# Designing a minibinder against a NUMOD4 motif protein

The binder covered a patch of strands and loops on a NUMOD4 motif family protein from Mycobacteroides abscessus, possibly just one domain of it. That surface offered an acidic N-terminal strand and a cluster of aromatic side chains bordered by basic residues.

Target: MEEEVWRFVPGHWRYFVSSQGQVYSFRTKRILKPDVVSGRYPRVDLDGKQTVKVHHLVAAAFLGPRPEGALVLHRDDDATNNTLDNIY

Starting binder, 91 residues: MEYTLEELIELYGLDDFLEKAREFKKLEEKNGEIIIPPNASRSDLLYYAAAGLFGFYLYLKEEDIELDEEDYEEMKEIIVESVKEIYELLQ

In silico complex, binder last:
């Protein structure tokens, strides 16, 4: 069985993001349901102010800062598979 | 007169939760990761997440890290609310 590791979302202490690509809100105590618009990367709304792509959150929390212009990619080309092992 | 968060948690009889939060505080000192057991239920997630947030709060207080007072007050409110939910789940 795989352990699920959680980290605070950088810059947003109100949220956790996991190695499985889940985003948790401490305020509502619920895992956020990503907004999946046709043909686009899954996104979540943070604090009602900012919509962010889930794979960017996973990368920021677990892979650290990236060089300017660097892309966050999916190994299997499935935009909905935001597990840490699938993000590079 | 007025209880600290730690004293309040002890009054609720949640000593194990307090120990878990102190473990997570030490992890914040290193890398800020929280490991949750596989197949965690919703109530387990609530428990570990609340302990993690409280551990983060304790870390910020000990390190004297600046957050604005509105953020600190909100964080405390969330922790208190979570502790009450955890207490109810354990009844």
């Amino acid at each position: 069985m795989e352990e699920e590791v959680w980290r605070f979302v950088p810059g947003h202490w109100r949220y956790f993001v996991s190695s499985q690509g889940q985003v948790y809100s401490f305020r509502t105590k619920r895992i956020l349901k990503p907004d999946v618009v046709s043909g686009r990367y899954p996104r979540v709304d943070l604090d009602g102010k900012q919509t962010v792509k889930v794979h960017h959150l996973v990368a920021a929390a677990f892979l650290g800062p990236r060089p300017e212009g660097a892309l966050v990619l999916h190994r299997d080309d499935d935009a909905t598979n935001n597990t840490l092992d699938n993000i590079y | 007169m007025e209880y600290t968060l730690e004293e309040l948690i002890e009054l609720y009889g949640l000593d194990d939760f307090l120990e878990k939060a102190r473990e997570f505080k030490k992890l914040e000192e290193k890398n800020g990761e929280i490991i949750i057991p596989p197949n965690a239920s919703r109530s387990d997630l609530l428990y570990y997440a609340a302990a993690g947030l409280f551990g983060f709060y304790l870390y910020l207080k000990e390190e004297d890290i600046e957050l604005d007072e509105e953020d600190y007050e909100e964080m405390k409110e969330i922790i208190v609310e979570s502790v009450k939910e955890i207490y109810e789940l354990l009844q």

All structures and outcomes here were predicted by a model and remain unverified by experiment. Every replacement was in the binder, and each variant was compared with the baseline, the best design up to that point.

## 1. Positions 46 and 85

This variant changed L to M at position 46 and E to D at position 85. L46 had rested against target K29, which E85 only grazed. Relative to the baseline, the pair left the predicted association essentially unaltered and was dropped. M46 and D85 reproduced those contacts, as suited such conservative replacements.

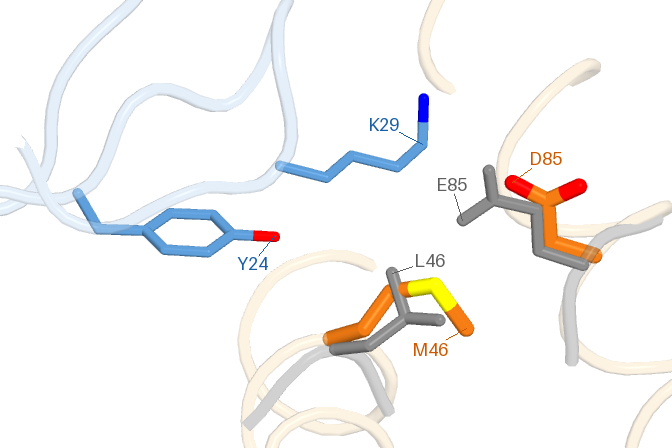
L46M and E85D near target Y24 and K29, with old side chains gray, new ones orange and target residues blue. The close-ups each come from a single predicted structure, whose polar contacts are dashed; the text follows the consensus of the predictions, so the two can differ.

## 2. Positions 38 and 71

The replacements were P to L at position 38 and D to Y at position 71. P38 had touched target M1, while D71 lay against target W13 and formed a salt bridge with R14. The modelled hold was about the same, so the baseline stayed. L38 reached target E2 and Q20, with a backbone hydrogen bond to E2, but Y71 only brushed its partners. A gain and a loss may have cancelled.

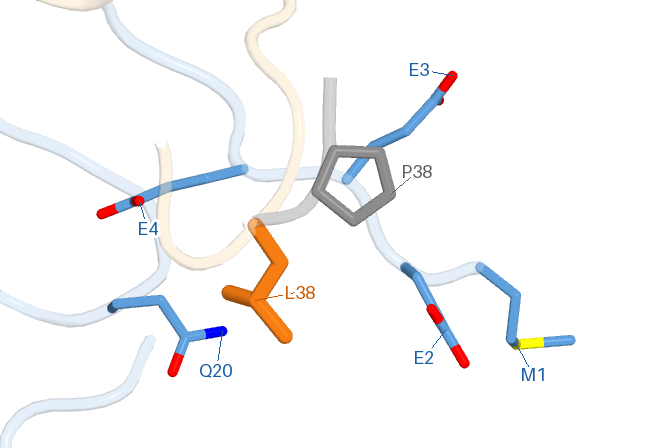
P38L beside target M1, E2, E3, E4 and Q20.

## 3. Positions 32 and 71

G to L at position 32, which had skimmed target W6 and R7, accompanied D to N at position 71, the partner of target W13 and R14. The pair seemed inconsequential for predicted binding and was not kept. L32 met target F8 as binder E28 lost it. N71 kept W13 and hydrogen-bonded to R14, perhaps substituting for the salt bridge.

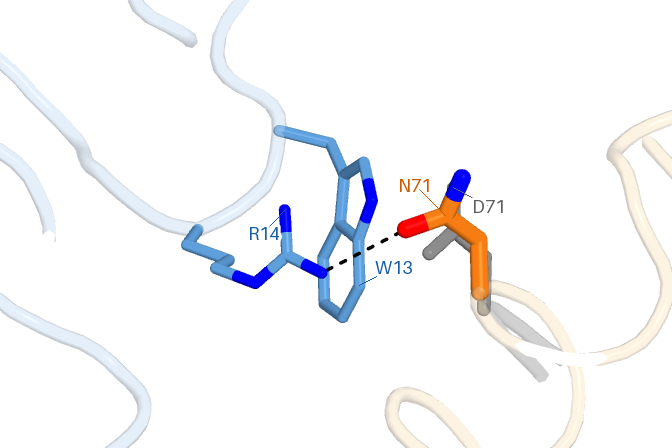
D71N beside target W13 and R14.

## 4. Positions 46 and 71

Here L to F at position 46, beside target K29, came with D to I at position 71, beside target W13 and R14. Computed binding stayed roughly put, as did the baseline. F46 still lay on K29, and I71 retained only W13. With several replacements tolerated at 71, its salt bridge looked dispensable.

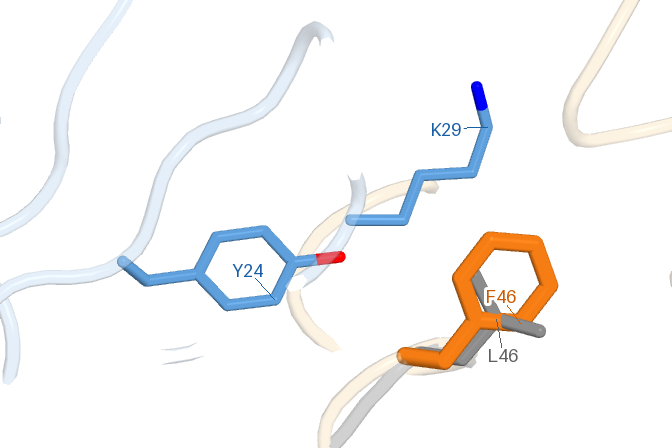
L46F near target Y24 and K29.

## 5. Positions 31 and 35

This variant combined N to E at position 31, in faint contact with target R7, and I to Y at position 35, which had leaned on target E3. The predicted association hardly differed from the baseline's, and neither was retained. E31 remained marginal, Y35 shifted to target V5, and binder E28 lost target F8. Contacts apparently moved without adding much.

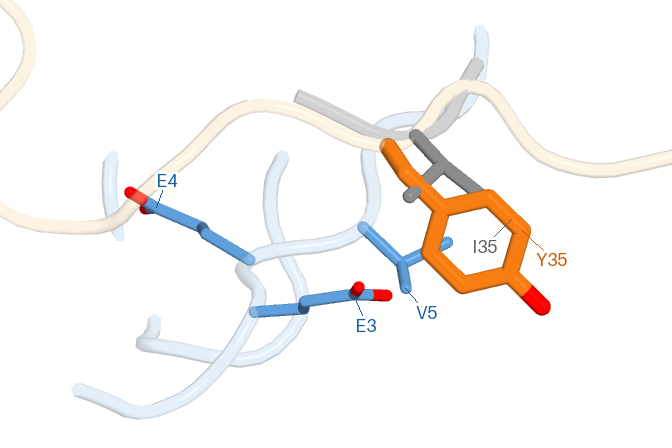
I35Y beside target E3, E4 and V5.

## 6. Position 34

The replacement was I to M at position 34, where isoleucine had touched target F16 and made a backbone hydrogen bond with W6. The expected hold was practically unchanged, and isoleucine stayed. M34 kept the bond but lost F16, while binder N31 gained a backbone hydrogen bond to target R7. Methionine probably supplied enough hydrophobic bulk to stand in.

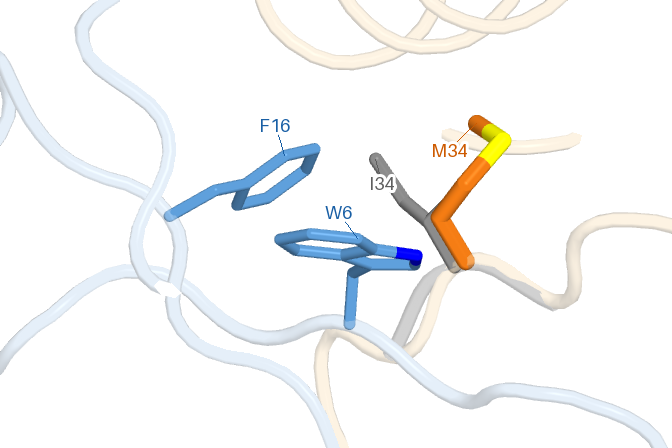
I34M beside target W6 and F16.

## 7. Positions 28 and 35

E to W at position 28, which had rested on target F8, was paired with I to R at position 35, which had rested on target E3. The combination appeared favorable to predicted binding and became the baseline. W28 spanned target F8 and F16, and R35 covered E3 and V5. An indole plausibly suited the aromatic patch better than a carboxylate, and arginine complemented the acidic strand, but their contributions were not separated.

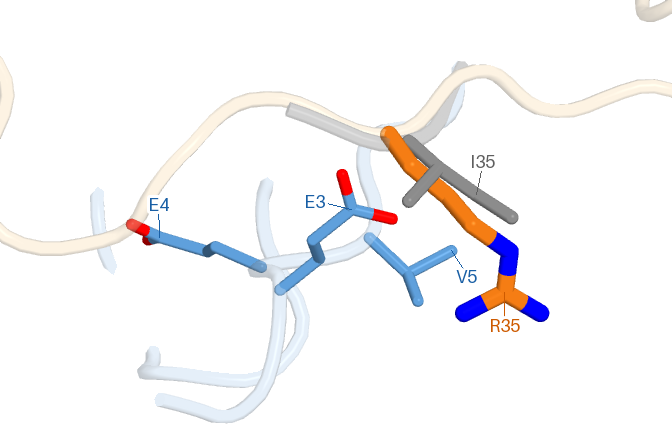
I35R beside target E3, E4 and V5.

## 8. Positions 32 and 53

The replacements were G to E at position 32, loosely touching target R7, and L to K at position 53, nestled among target F8, W13 and F26. Predicted binding fell sharply, and both were discarded. The model could not place the binder reliably, so new contacts were unknown. Burying a charge among aromatic rings was the likelier problem, although E32 could have contributed.

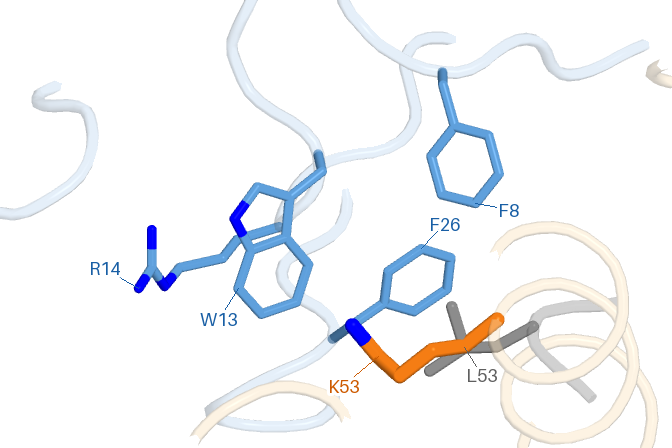
L53K among target F8, W13, R14 and F26.

## 9. Position 38

This variant changed P to K at position 38, where proline had contacted target M1 and E2. Relative to the baseline, it strengthened the predicted association and was carried forward. K38 lay along target E2, E3, E4 and Q20, forming a backbone hydrogen bond and a salt bridge with E2, while binder W28 lost target F16.

Unlike proline, lysine has a backbone NH to donate. Leucine had also made that backbone bond in variant 2, without a net gain in that pairing, so the positive charge probably mattered too.

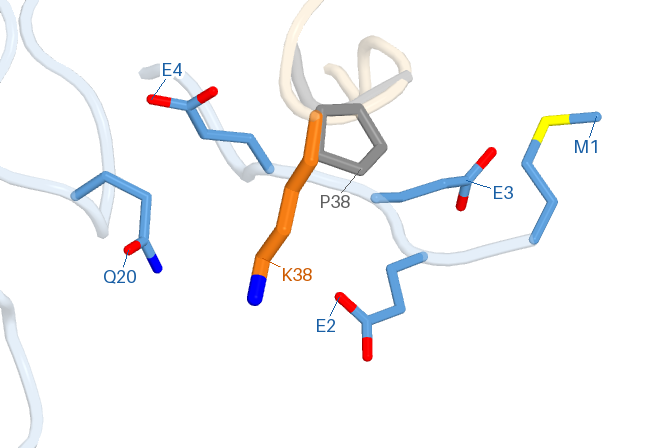
P38K beside target M1, E2, E3, E4 and Q20.

## 10. Positions 35 and 82

R to Y at position 35, lying over target E3 and V5, came with S to W at position 82, just within reach of target K29. The modelled hold loosened, and the baseline stood. Y35 kept the same neighbors without the charge. W82 pressed against target Y24, F26 and K29, while binder A49 and I78 lost F26. Either crowding or the missing charge could have been responsible.

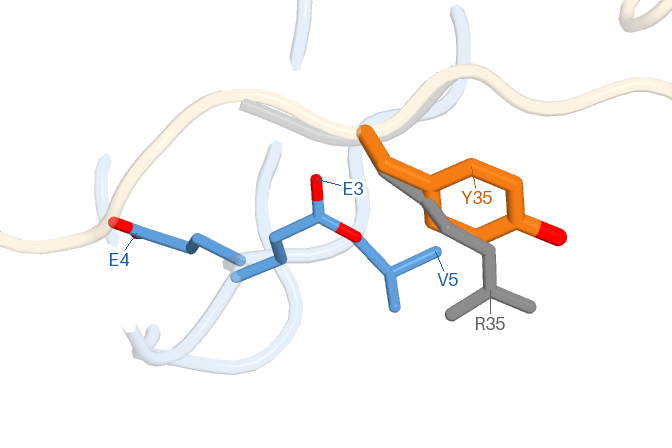
R35Y beside target E3, E4 and V5.

## 11. Positions 34 and 56

The replacements were I to A at position 34, backbone-bonded to target W6, and F to L at position 56, set against target F8. Together they seemed unfavorable to predicted binding and were dropped. Both contacts survived, and binder L53 picked up target W13. Smaller side chains may have packed less snugly, though this variant could not say which mattered.

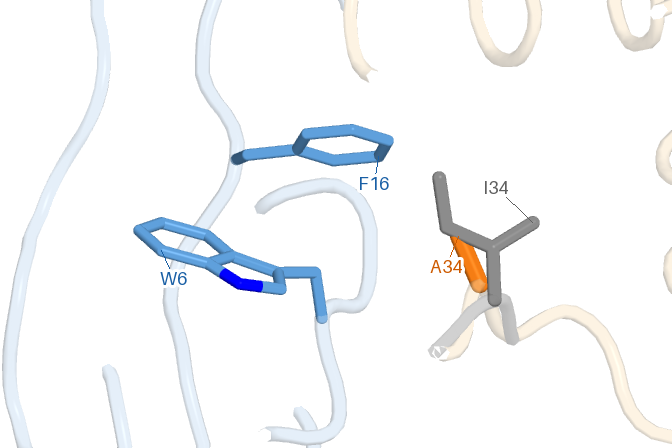
I34A near target W6 and F16.

## 12. Positions 62 and 82

E to K at position 62, which had no lasting target contact, accompanied S to L at position 82, which grazed target K29. Computed binding stayed about level, so neither was adopted. K62 remained uninvolved, L82 settled against K29, and binder E85 gained a salt bridge to it. Extra contacts on this probably exposed lysine seemed worth little.

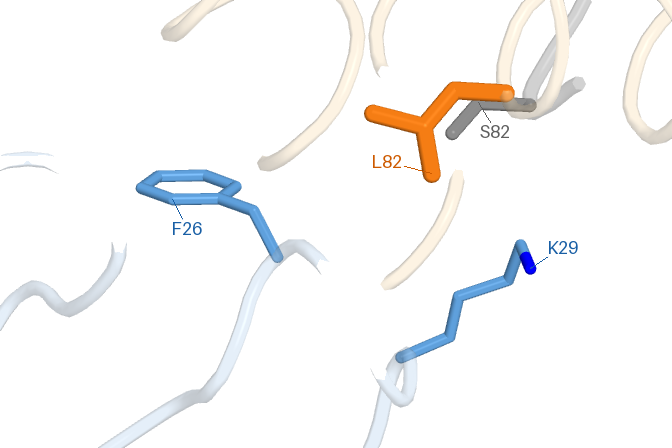
S82L near target F26 and K29.

## 13. Positions 43 and 56

This variant joined S to E at position 43, with no consistent target contact, and F to L at position 56, against target F8. The predicted association weakened relative to the baseline, which was retained. E43 found no partner and L56 still touched F8, while binder W28 and L53 gained target F16 and W13, respectively. Suspicion fell on L56, shared with variant 11.

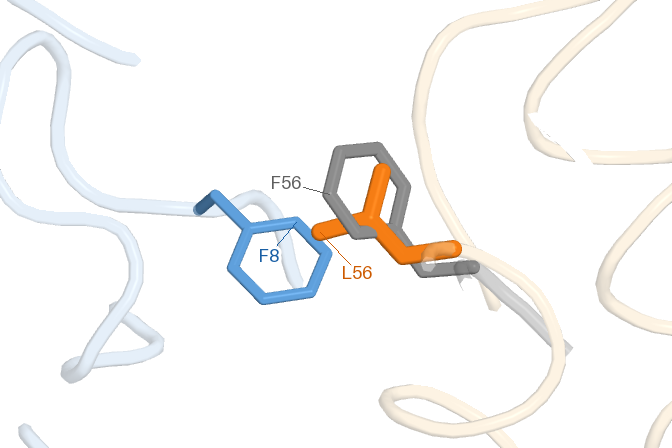
F56L beside target F8.

## 14. Position 45

The replacement was L to M at position 45, where leucine had sat against target Y24 and I31. The expected hold was much the same, and leucine stayed. M45 kept Y24 and traded I31 for W6 and F16. Elsewhere, binder R42 met target R30, and E74 formed a salt bridge with target R27 as I78 lost that residue. The site apparently accepted either hydrophobic shape.

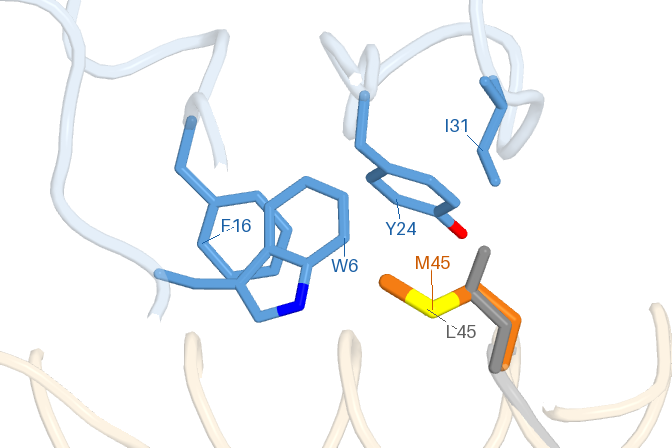
L45M among target W6, F16, Y24 and I31.

## 15. Position 56

F to L at position 56, the neighbor of target F8, was made alone. It appeared unfavorable to predicted binding and was not kept. L56 still reached F8, with the same gains at binder W28 and L53 as in variant 13. This replacement was therefore enough to hurt, probably because leucine could not match ring-to-ring packing.

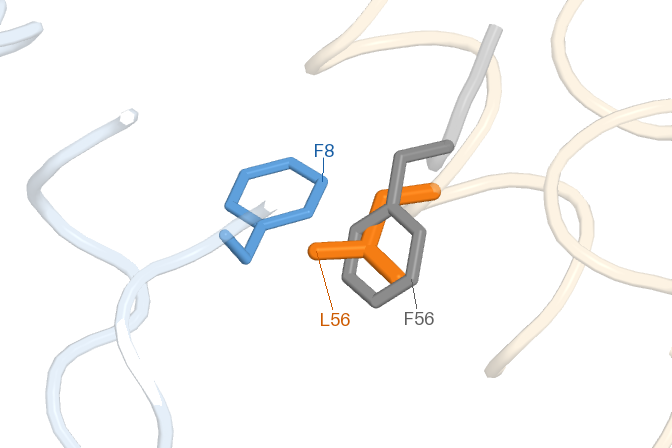
F56L next to target F8.

## 16. Positions 34 and 42

I to M at position 34, backbone-bonded to target W6, came with R to H at position 42, which had sat near the like charge of target R30. Modelled binding went down, leaving the baseline in place. M34 kept its bond and added target F16, H42 brushed target K29, and binder K38 lost target E3 and E4. Removing a possible repulsion did not suffice. M34 had been tolerated on an earlier baseline, but the cause here remained unclear.

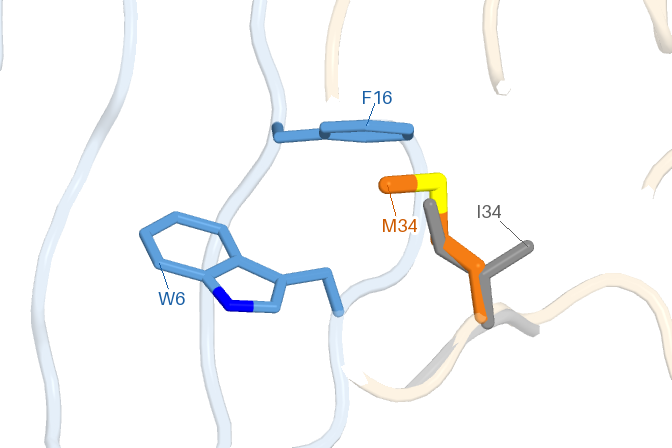
I34M near target W6 and F16.

## 17. Positions 28 and 82

The replacements were W to Y at position 28, resting on target F8, and S to L at position 82, skimming target K29. They weakened the predicted association and were set aside. Y28 kept F8 and L82 met K29, while binder E74 and E85 gained salt bridges to target R27 and K29. Since variant 12 had tolerated L82, the smaller ring at 28 was the likelier cause.

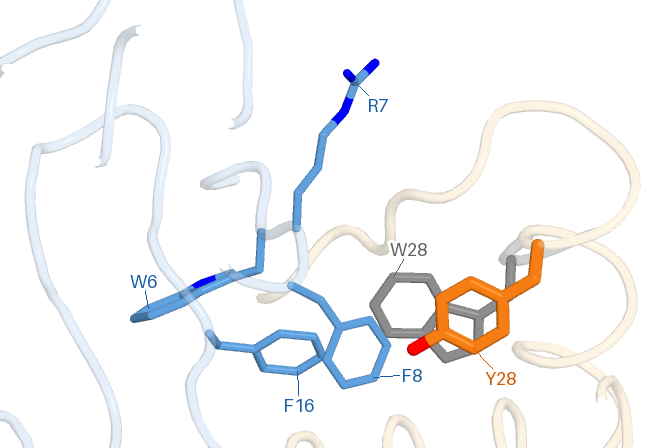
W28Y near target W6, R7, F8 and F16.

## 18. Positions 33 and 85

E to V at position 33 accompanied E to Y at position 85. E33 had touched target V5 and formed a salt bridge with R7, whereas E85 hardly reached target K29. The computed hold loosened, and the baseline remained. V33 kept its neighbors but lost the bridge, Y85 had no stable partner, and binder K38 slipped off target E3 and E4. The lost charge pair was a plausible explanation, though it was not isolated.

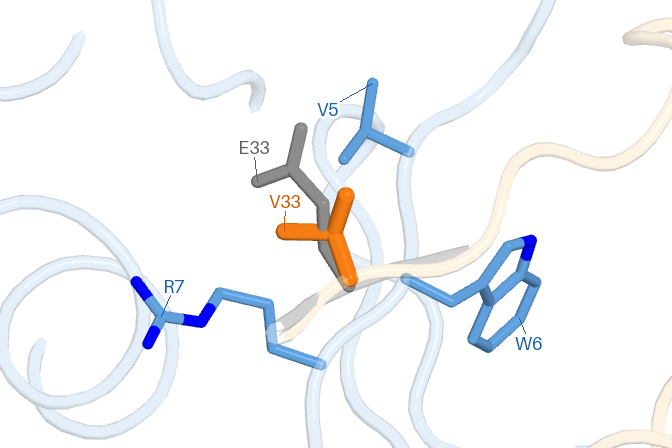
E33V beside target V5, W6 and R7.

## 19. Position 34

I to A at position 34, backbone-bonded to target W6, was made alone. It seemed unfavorable to predicted binding and was dropped. A34 kept the bond, but binder K38 lost target E4 and Q20, while W28 gained target F16. A bulky side chain here may have helped seat the whole strand.

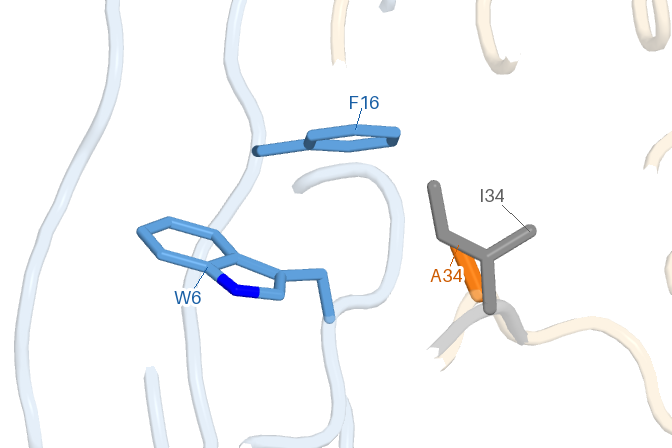
I34A beside target W6 and F16.

## What the predictions favor

The best design was variant 9, carrying E to W at position 28, I to R at position 35 and P to K at position 38. Its interface was confidently modelled, and its predicted binding was far better than the start's.

Final binder: MEYTLEELIELYGLDDFLEKAREFKKLWEKNGEIRIPKNASRSDLLYYAAAGLFGFYLYLKEEDIELDEEDYEEMKEIIVESVKEIYELLQ

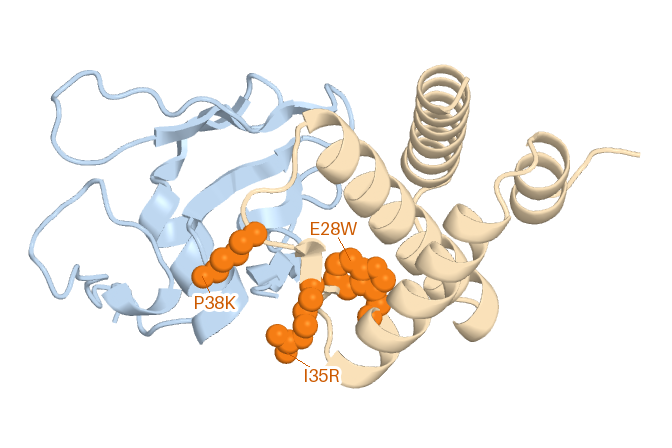
The final complex, with the target pale blue, the binder pale orange and side chains that differ from the start as orange spheres.

Along the target's N-terminal strand, the predictions favored backbone pairing from binder positions 34, 36 and 38, with a sizeable hydrophobic residue at 34. Charge matching suited this edge: lysine at 38 for target E2, probably arginine at 35 near target E3, and glutamate at 33 for target R7.

Over the aromatic patch, they favored phenylalanine at binder 56 and probably tryptophan at 28, both against target F8, with leucine at 53 between target F8 and F26. Binder L45, A49, M75 and I78 completed the hydrophobic face, while positions 46 and 71 tolerated varied side chains.

The predictions argued against shrinking binder positions 34 or 56 and, less certainly, against a charge at 53 or tryptophan at 82. Additional contacts around target K29 brought no evident gain.